# Minibinder design against a Parasutterella DUF1643 protein

The target is a DUF1643 domain-containing protein from Parasutterella.

Target sequence: MSDIKKSAEISPDGLYRYSLERTWDEDKPTVLFVCLNPSTADAVEDDATVRRMINFARQFGGGRLLVGNLFAFRSKNRNDLYTAKDPVGPENDEHLRRMIEAADIVIAAWGNYGSYLDRSSQFKETFKGYDIKCLALNQTGEPTHPLYVADGTKLQDL

Starting binder: IEELFEKIGKELFELFKDSENVDLDMIGEKFEEYAKSNPEYREYLASEEYEENKDLYDELIPKTVQEVAAEVKEYAAQ

In silico complex, binder last:
């Protein structure tokens, strides 16, 4: 198993995870996924979603994975997201902008619930002019979550 | 674990076979709901088999969801 550098940017109060990073080859491109909200993965531990994204990043020729989210609020279940006072997070768009500008490939993957609080539309307007891809599109027009997409899938325009 | 996912897939097919505008996320979220409610699934995730074979688990999730989606699409075409 190759060495992977792991880190995450978590707010001081622990309520927000603004970014997650996995790096295995600093000489290769950076792939950013923008998902709905933080998974259970942390600075050290990967879950199935992060493992899937690492595999896609390798498939696309990448050596570094960045993960951002439409909503940076950390919760164990999605229902807590709907009761949070500020689910996006006060620093989230600044972190997203830095990651988007650092990435060679940007992949939207936040699923149908990305429309919550009009957030997916807000994100698209805020970052219009960037080349944002997805793995697949749902019937709603929202980009499909990476966990459900088959290996070998080609990127398409968001 | 493969047999469990196959059983869940059959349940998901029955749930979605007459539905309109079904996508991978709809099926995938229901898959996770059914799996998480199943004690056999929770026992598997705590097992040494899972710890030693995470690649299998990671492949079975999209495979199951994709297979249900394909079956629903084919059923609707009949």
């Amino acid at each position: 198993m190759s060495d992977i550098k792991k880190s995450a940017e978590i707010s001081p109060d622990g309520l927000y995870r603004y970014s997650l990073e996995r790096t295995w080859d600093e000489d290769k491109p950076t792939v950013l996924f923008v998902c709905l909200n933080p998974s259970t993965a942390d600075a050290v531990e990967d879950d199935a979603t992060v493992r899937r994204m690492i595999n896609f990043a390798r498939q696309f020729g990448g050596g570094r994975l960045l993960v951002g989210n439409l909503f940076a609020f950390r919760s164990k279940n999605r229902n807590d997201l709907y009761t949070a006072k500020d689910p996006v997070g006060p620093e989230n768009d600044e972190h997203l902008r830095r990651m988007i500008e650092a990435a060679d490939i940007v992949i939207a993957a936040w699923g149908n619930y990305g429309s919550y609080l009009d957030r997916s539309s807000q994100f698209k307007e805020t970052f219009k002019g960037y080349d944002i891809k997805c793995l697949a599109l749902n019937q709603t027009g929202e980009p499909t979550h990476p966990l459900y997409v088959a290996d070998g899938t080609k990127l398409q325009d968001l | 674990i493969e047999e469990l996912f196959e059983k869940i897939g059959k349940e998901l097919f029955e749930l979605f076979k007459d539905s309109e505008n079904v996508d991978l996320d709809m099926i995938g979220e229901k898959f996770e709901e059914y799996a998480k409610s199943n004690p056999e699934y929770r026992e598997y995730l705590a097992s040494e088999e899972y710890e030693e074979n995470k690649d299998l688990y990671d492949e079975l999730i999209p495979k199951t969801v994709q297979e249900v989606a394909a079956e629903v699409k084919e059923y609707a075409a009949q």

Every structure and effect on binding described here comes from computation, not experiment.

## The binder's C-terminal helix

The first variant is D58P. Binder D58 rests against target R51 and forms a salt bridge with it. The substitution is predicted to diminish binding sharply, so the starting design stays. No reliable bound arrangement emerges. Proline removes both the negative charge and a backbone hydrogen bond donor within a helix, and either loss could be responsible.

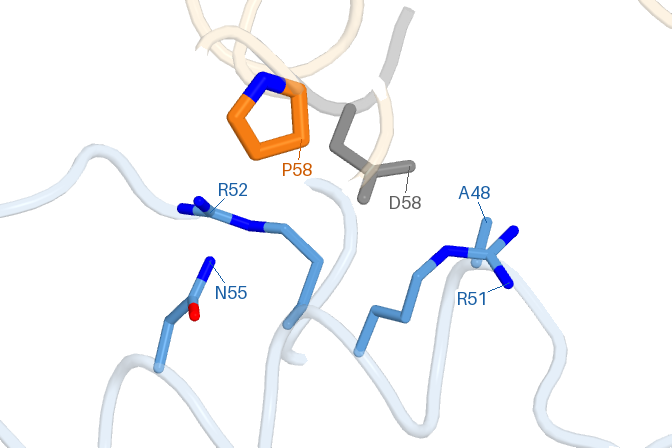
D58P near target A48, R51, R52 and N55, with the old side chain in gray, the new one in orange and target residues in blue. Only one of the repeated predictions is pictured each time, with dashes for its possible hydrogen bonds; the text goes by what most predictions agree on, which may be fewer bonds.

Next comes P62A, one turn along, where the binder's proline lies against target Y148. This variant underperforms in silico and is dropped. Alanine still meets Y148, but binder I61 loses target L147, and binder D25 stops packing against target N138. In this setting, proline may help position the surrounding interface.

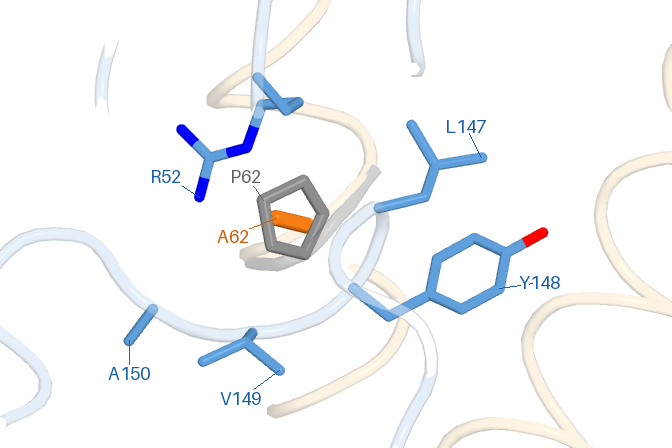
P62A with target R52 and the stretch from L147 to A150.

Y57H replaces a binder tyrosine that leans on target A48. The calculation favors it, and it becomes the best design so far. Histidine only grazes target A48 and R51. Elsewhere, binder D58 gains contact with A48 and binder D25 hydrogen bonds to the target's N112 backbone, while binder I61 leaves target Y148. The smaller ring may let the binder settle differently.

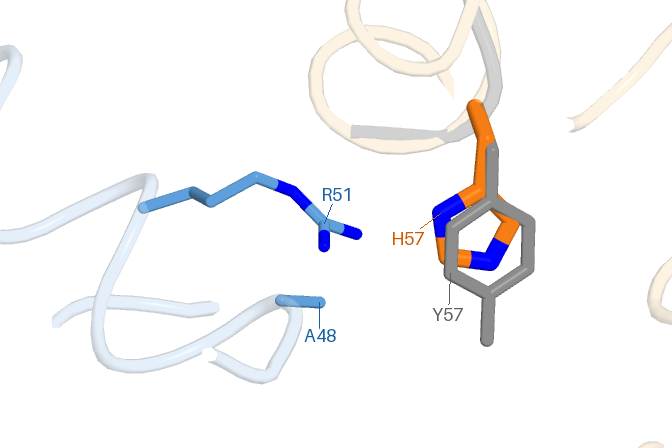
Y57H beside target A48 and R51.

With H57 in place, P62A again replaces the proline touching target Y148. The variant is less likely to bind, by the model, and proline stays. Alanine keeps the Y148 contact, and binder D58 and I61 pick up target R52 and Y148, respectively. However, binder D25 loses both Y148 and its bond to the target's N112 backbone. Both alanine variants disturb D25, which suggests a cost paid away from the substitution.

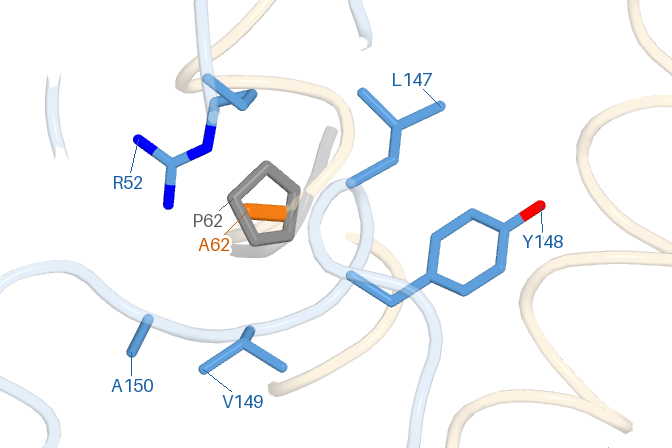
P62A among target R52, L147, Y148, V149 and A150.

The next variant is D23N+D58T+I61T+V65L. Binder D23 hydrogen bonds to target N112 and touches N138, while binder D58 meets target A48 and pairs with R51. Binder I61 and V65 contact target L147 and Y148, respectively. The set is strongly disfavored by the calculation and discarded. The model cannot place the binder with confidence. Losing the charge opposite R51 is a plausible cause, as with D58P, but the other substitutions could matter too.

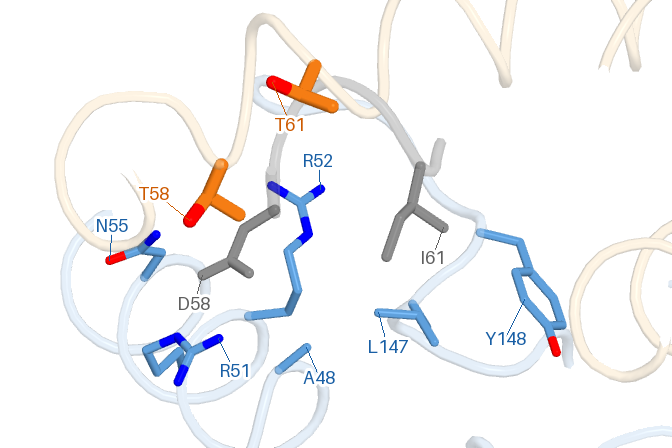
D58T and I61T, overlaid on the earlier design's pose, near target A48, R51, L147 and Y148.

## Around target Y148

E32L changes a glutamate in the binder's second helix that touches target Y148 and hydrogen bonds to it. The substitution is predicted to boost binding and joins Y57H in the best design so far. Leucine sits against target E45 and Y148. Binder K36 gains salt bridges to target D42 and E45, and binder L45 reaches target V44, although the backbone of binder G28 loses its bond to Y148. Removing a negative charge probably helps this helix approach the target's acidic patch, while leucine offers the tyrosine ring a nonpolar neighbor.

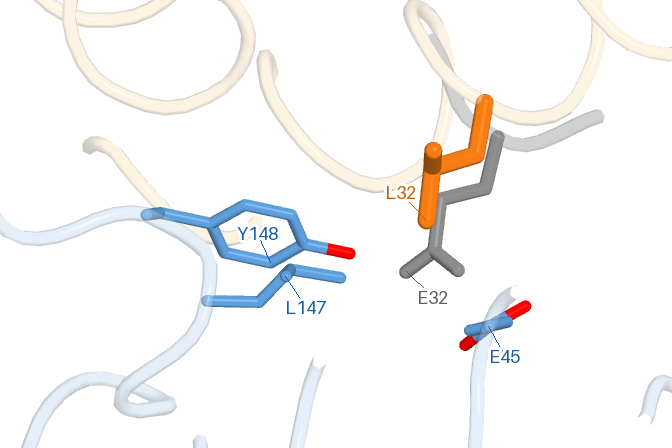
E32L with target E45, L147 and Y148.

L32Y then puts an aromatic ring in place of that leucine beside target E45 and Y148. The calculation disfavors it, so L32 is retained. Tyrosine keeps both contacts, adds target L147 and restores the G28 backbone bond, but binder P62 loses target A150. The larger ring may shift how the helices sit, so added contacts need not mean a better fit.

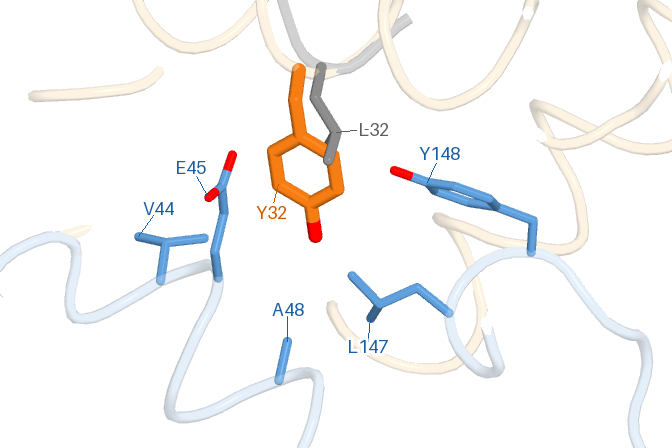
L32Y near target V44, E45, A48, L147 and Y148.

Binder Q66 hydrogen bonds to the backbone of target Y148, and the next substitution is Q66K. Predicted binding is essentially unchanged, and glutamine stays. Lysine only brushes target A150, while binder E29 gains contact with Y148. Either the original bond contributes little or the new contact offsets its loss.

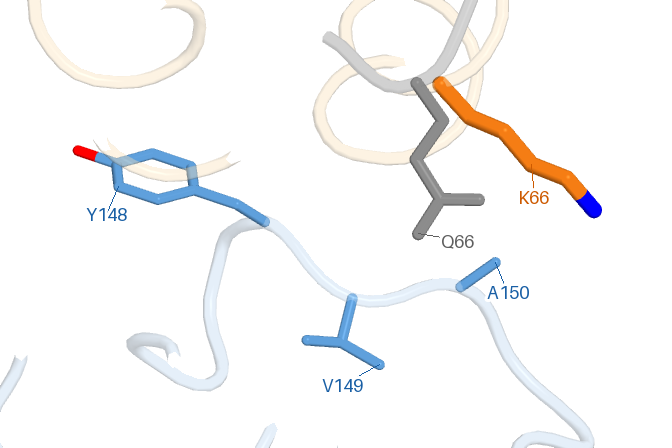
Q66K beside target Y148, V149 and A150.

## Opposite target R51

K54Y replaces a binder lysine that lies against target R51, putting two positive charges close together. The variant performs about equally in silico and is not adopted. Tyrosine still touches R51, now without the charge repulsion. The contacts do not explain why that brings no benefit.

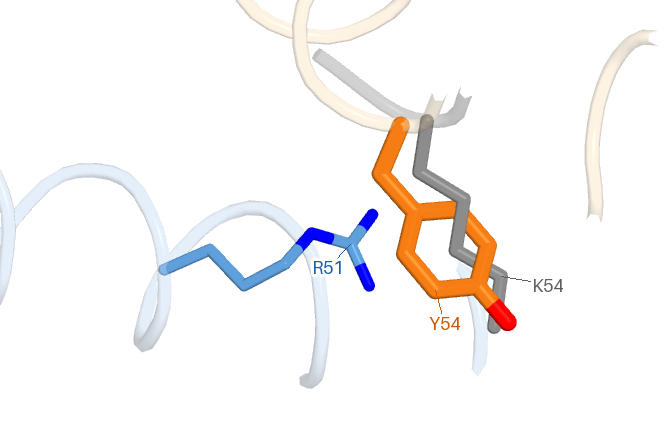
K54Y next to target R51.

D58E lengthens the binder's acidic side chain that touches target A48 and pairs with R51. By the model, this variant is less likely to bind, so aspartate remains. Glutamate preserves both interactions and adds packing against R51. Charge alone therefore seems insufficient: the shorter, less flexible aspartate may hold its carboxylate in a better position.

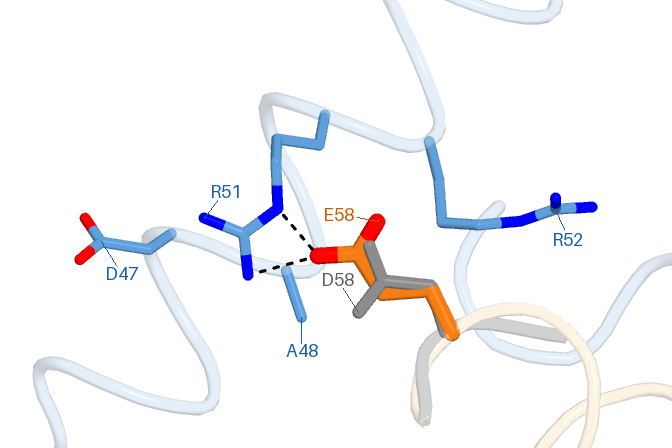
D58E with target D47, A48, R51 and R52.

## Along target L147 to D151

L24F+G28R+E59I+P62I alters two binder helices. Binder L24 contacts target T144, G28 just reaches target Y148, E59 sits near the like-charged target D151, and P62 lies along target Y148, V149 and A150. The combination underperforms badly in silico and is set aside. No dependable complex is predicted. Added bulk at positions 24, 28 and 62 could crowd the interface, but no single substitution can be blamed.

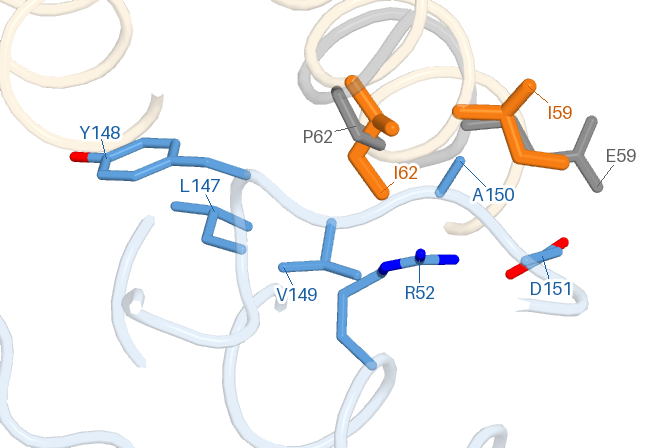
P62I and E59I, superimposed on the earlier design's pose, with target R52 and L147 through D151.

N53D+E59S+P62A+Q66N revisits binder E59 near target D151 and binder P62 along target Y148 to A150. It also changes Q66, which bonds to the target's Y148 backbone, and N53, a loop residue with no consistent target contact. Together these are predicted to boost binding, and all four join H57 and L32 in the best design so far.

Binder S59 now hydrogen bonds to D151, N66 keeps the backbone bond, A62 makes only glancing contacts, and D53 still has no regular partner. Binder D58 gains target R52, while binder K36 comes near the like-charged target R78. Binder Y50 loses its bond to target R51, and binder I61 leaves target L147. Trading repulsion for a hydrogen bond at D151 is an appealing explanation, but no variant isolates it. Since P62A alone is disfavored twice, its cost may be outweighed here or may depend on its neighbors.

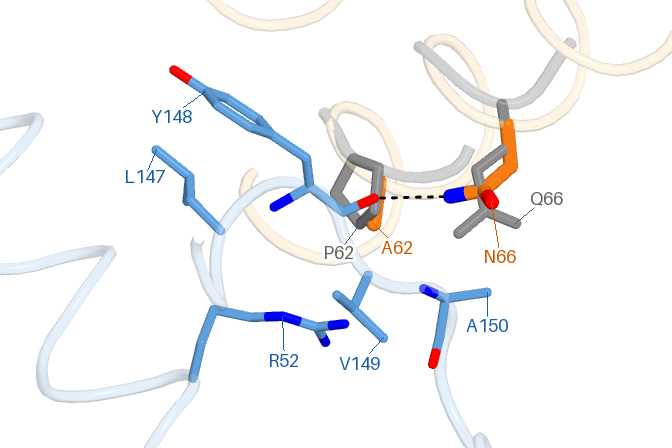
P62A and Q66N near target R52 and L147 through A150.

## The binder's second helix and the loop before it

D23Q changes a binder loop residue that hydrogen bonds to target N112 and rests against N138 and Q139. It is predicted to diminish binding and is not kept. Glutamine instead contacts target Q139 and T140 and bonds to their backbones. Binder N21 loses its packing against Q139, as does binder D25 against N138. The longer side chain seems to find new partners at its neighbors' expense.

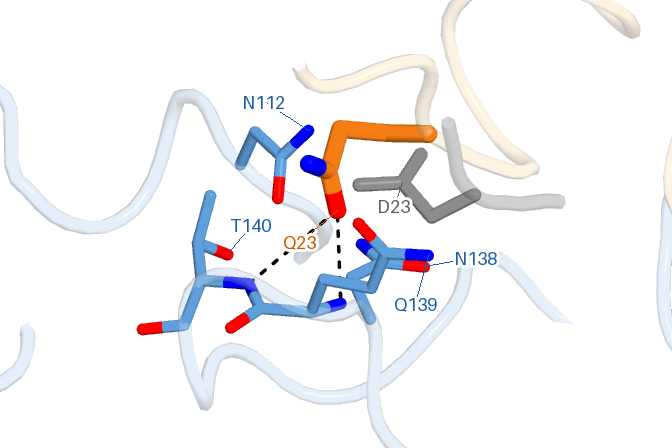
D23Q with target N112, N138, Q139 and T140.

In L32E+P39E+D55F+K73E, the replaced binder residues include L32, against target E45 and Y148, and D55, hydrogen bonded to target N55. Binder P39 and K73 have no lasting target contacts. The calculation heavily disfavors this variant, leaving the best design so far unchanged.

Binder E32 touches and bonds to Y148 but no longer meets E45, and the other new side chains find no stable partners. Binder Y50 regains target R51, yet binder D23 and D25 both lose their bonds to target N112, and D25 leaves Y148. Returning an acid beside E45 probably hurts, in keeping with E32L, though the other changes may add to the damage.

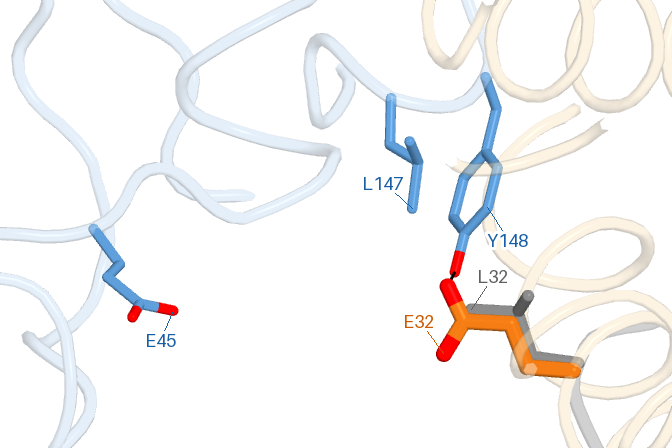
L32E beside target E45, L147 and Y148.

Next is N21S+V22Y+L32V+H57E. Binder N21 touches target Q139 and V22 grazes it, L32 meets target E45 and Y148, and H57 skims target V44, A48 and R51. The model rates this variant much less likely to bind, and it is dropped.

Binder S21 only brushes Q139, Y22 bonds to it through its own backbone, V32 keeps Y148 alone, and E57 has no consistent contact. Binder E29 pairs with target R78 and binder I61 meets Y148, but binder D23 loses Q139, and binder D25 loses target N112 and Y148. Valine may be too short to reach E45, although its effect cannot be separated from the rest.

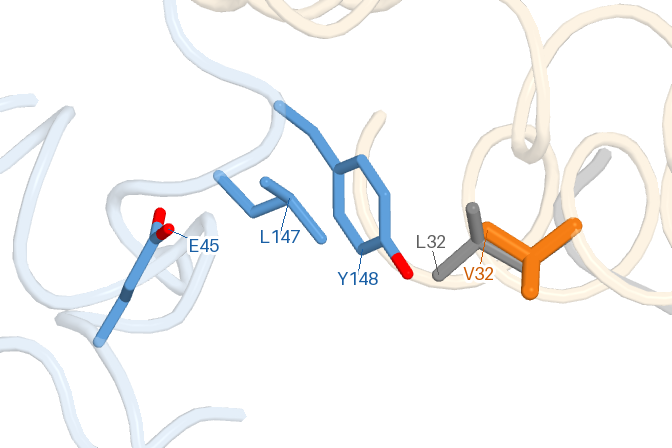
L32V with target E45, L147 and Y148.

G28L adds a side chain where the binder's glycine lightly touches target Y148. The variant underperforms by a wide margin in silico, so glycine stays. Leucine contacts target L147 and Y148, and binder L24 and D25 form new interactions with Y148. Meanwhile, binder N21, D23 and L24 lose their packing against target Q139, N138 and T144, respectively. The added bulk probably levers this end of the helix away from the target loop.

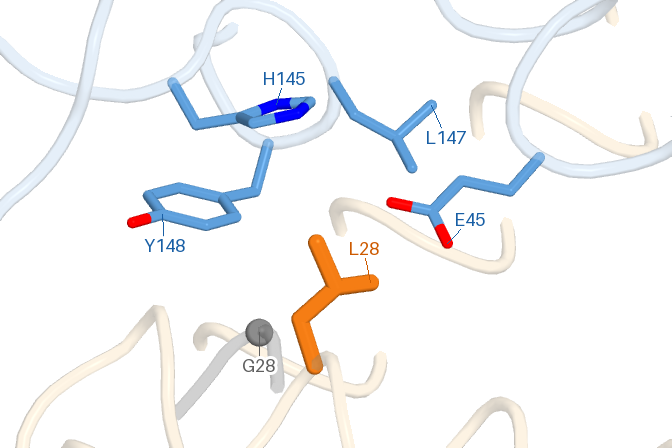
G28L near target E45, H145, L147 and Y148.

## The whole interface

The best design overall carries E32L+N53D+Y57H+E59S+P62A+Q66N. Its complex is modelled with confidence, and it far outperforms the starting binder in silico.

Final binder: IEELFEKIGKELFELFKDSENVDLDMIGEKFLEYAKSNPEYREYLASEEYEEDKDLHDSLIAKTVNEVAAEVKEYAAQ

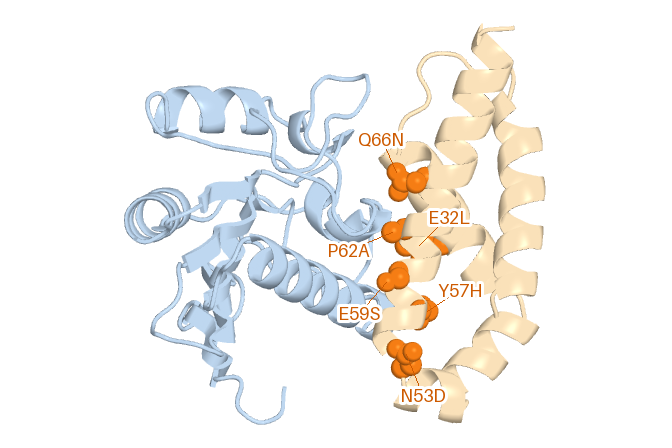
The final complex, with the target in pale blue, the binder in pale orange and side chains that differ from the start as orange spheres.

Against this target, the predictions favor a binder that surrounds target Y148 without crowding it. That means glycine at binder position 28 and a medium-sized nonpolar side chain, leucine, at 32, with V65 and N66 contacting Y148 from the C-terminal helix. With L32 in place, binder K36 pairs with target D42 and E45.

They also favor short acidic side chains at the polar sites: binder D58 opposite target R51, and binder D23 beside target N112 and N138. Binder D25 is never substituted, but its contacts erode in many disfavored variants, so its network looks worth preserving. Histidine is preferred to tyrosine at 57. A small, neutral hydrogen bonding residue at 59 appears to suit target D151, though the evidence comes only from a combined variant. Positions 54 and 66 tolerate the single substitutions tried.

The predictions argue against bulk at binder position 28, glutamate or tyrosine at 32, proline at 58, longer side chains at 23 or 58, and alanine at 62 on its own. A new local contact often fails to help when contacts elsewhere in the interface are lost with it.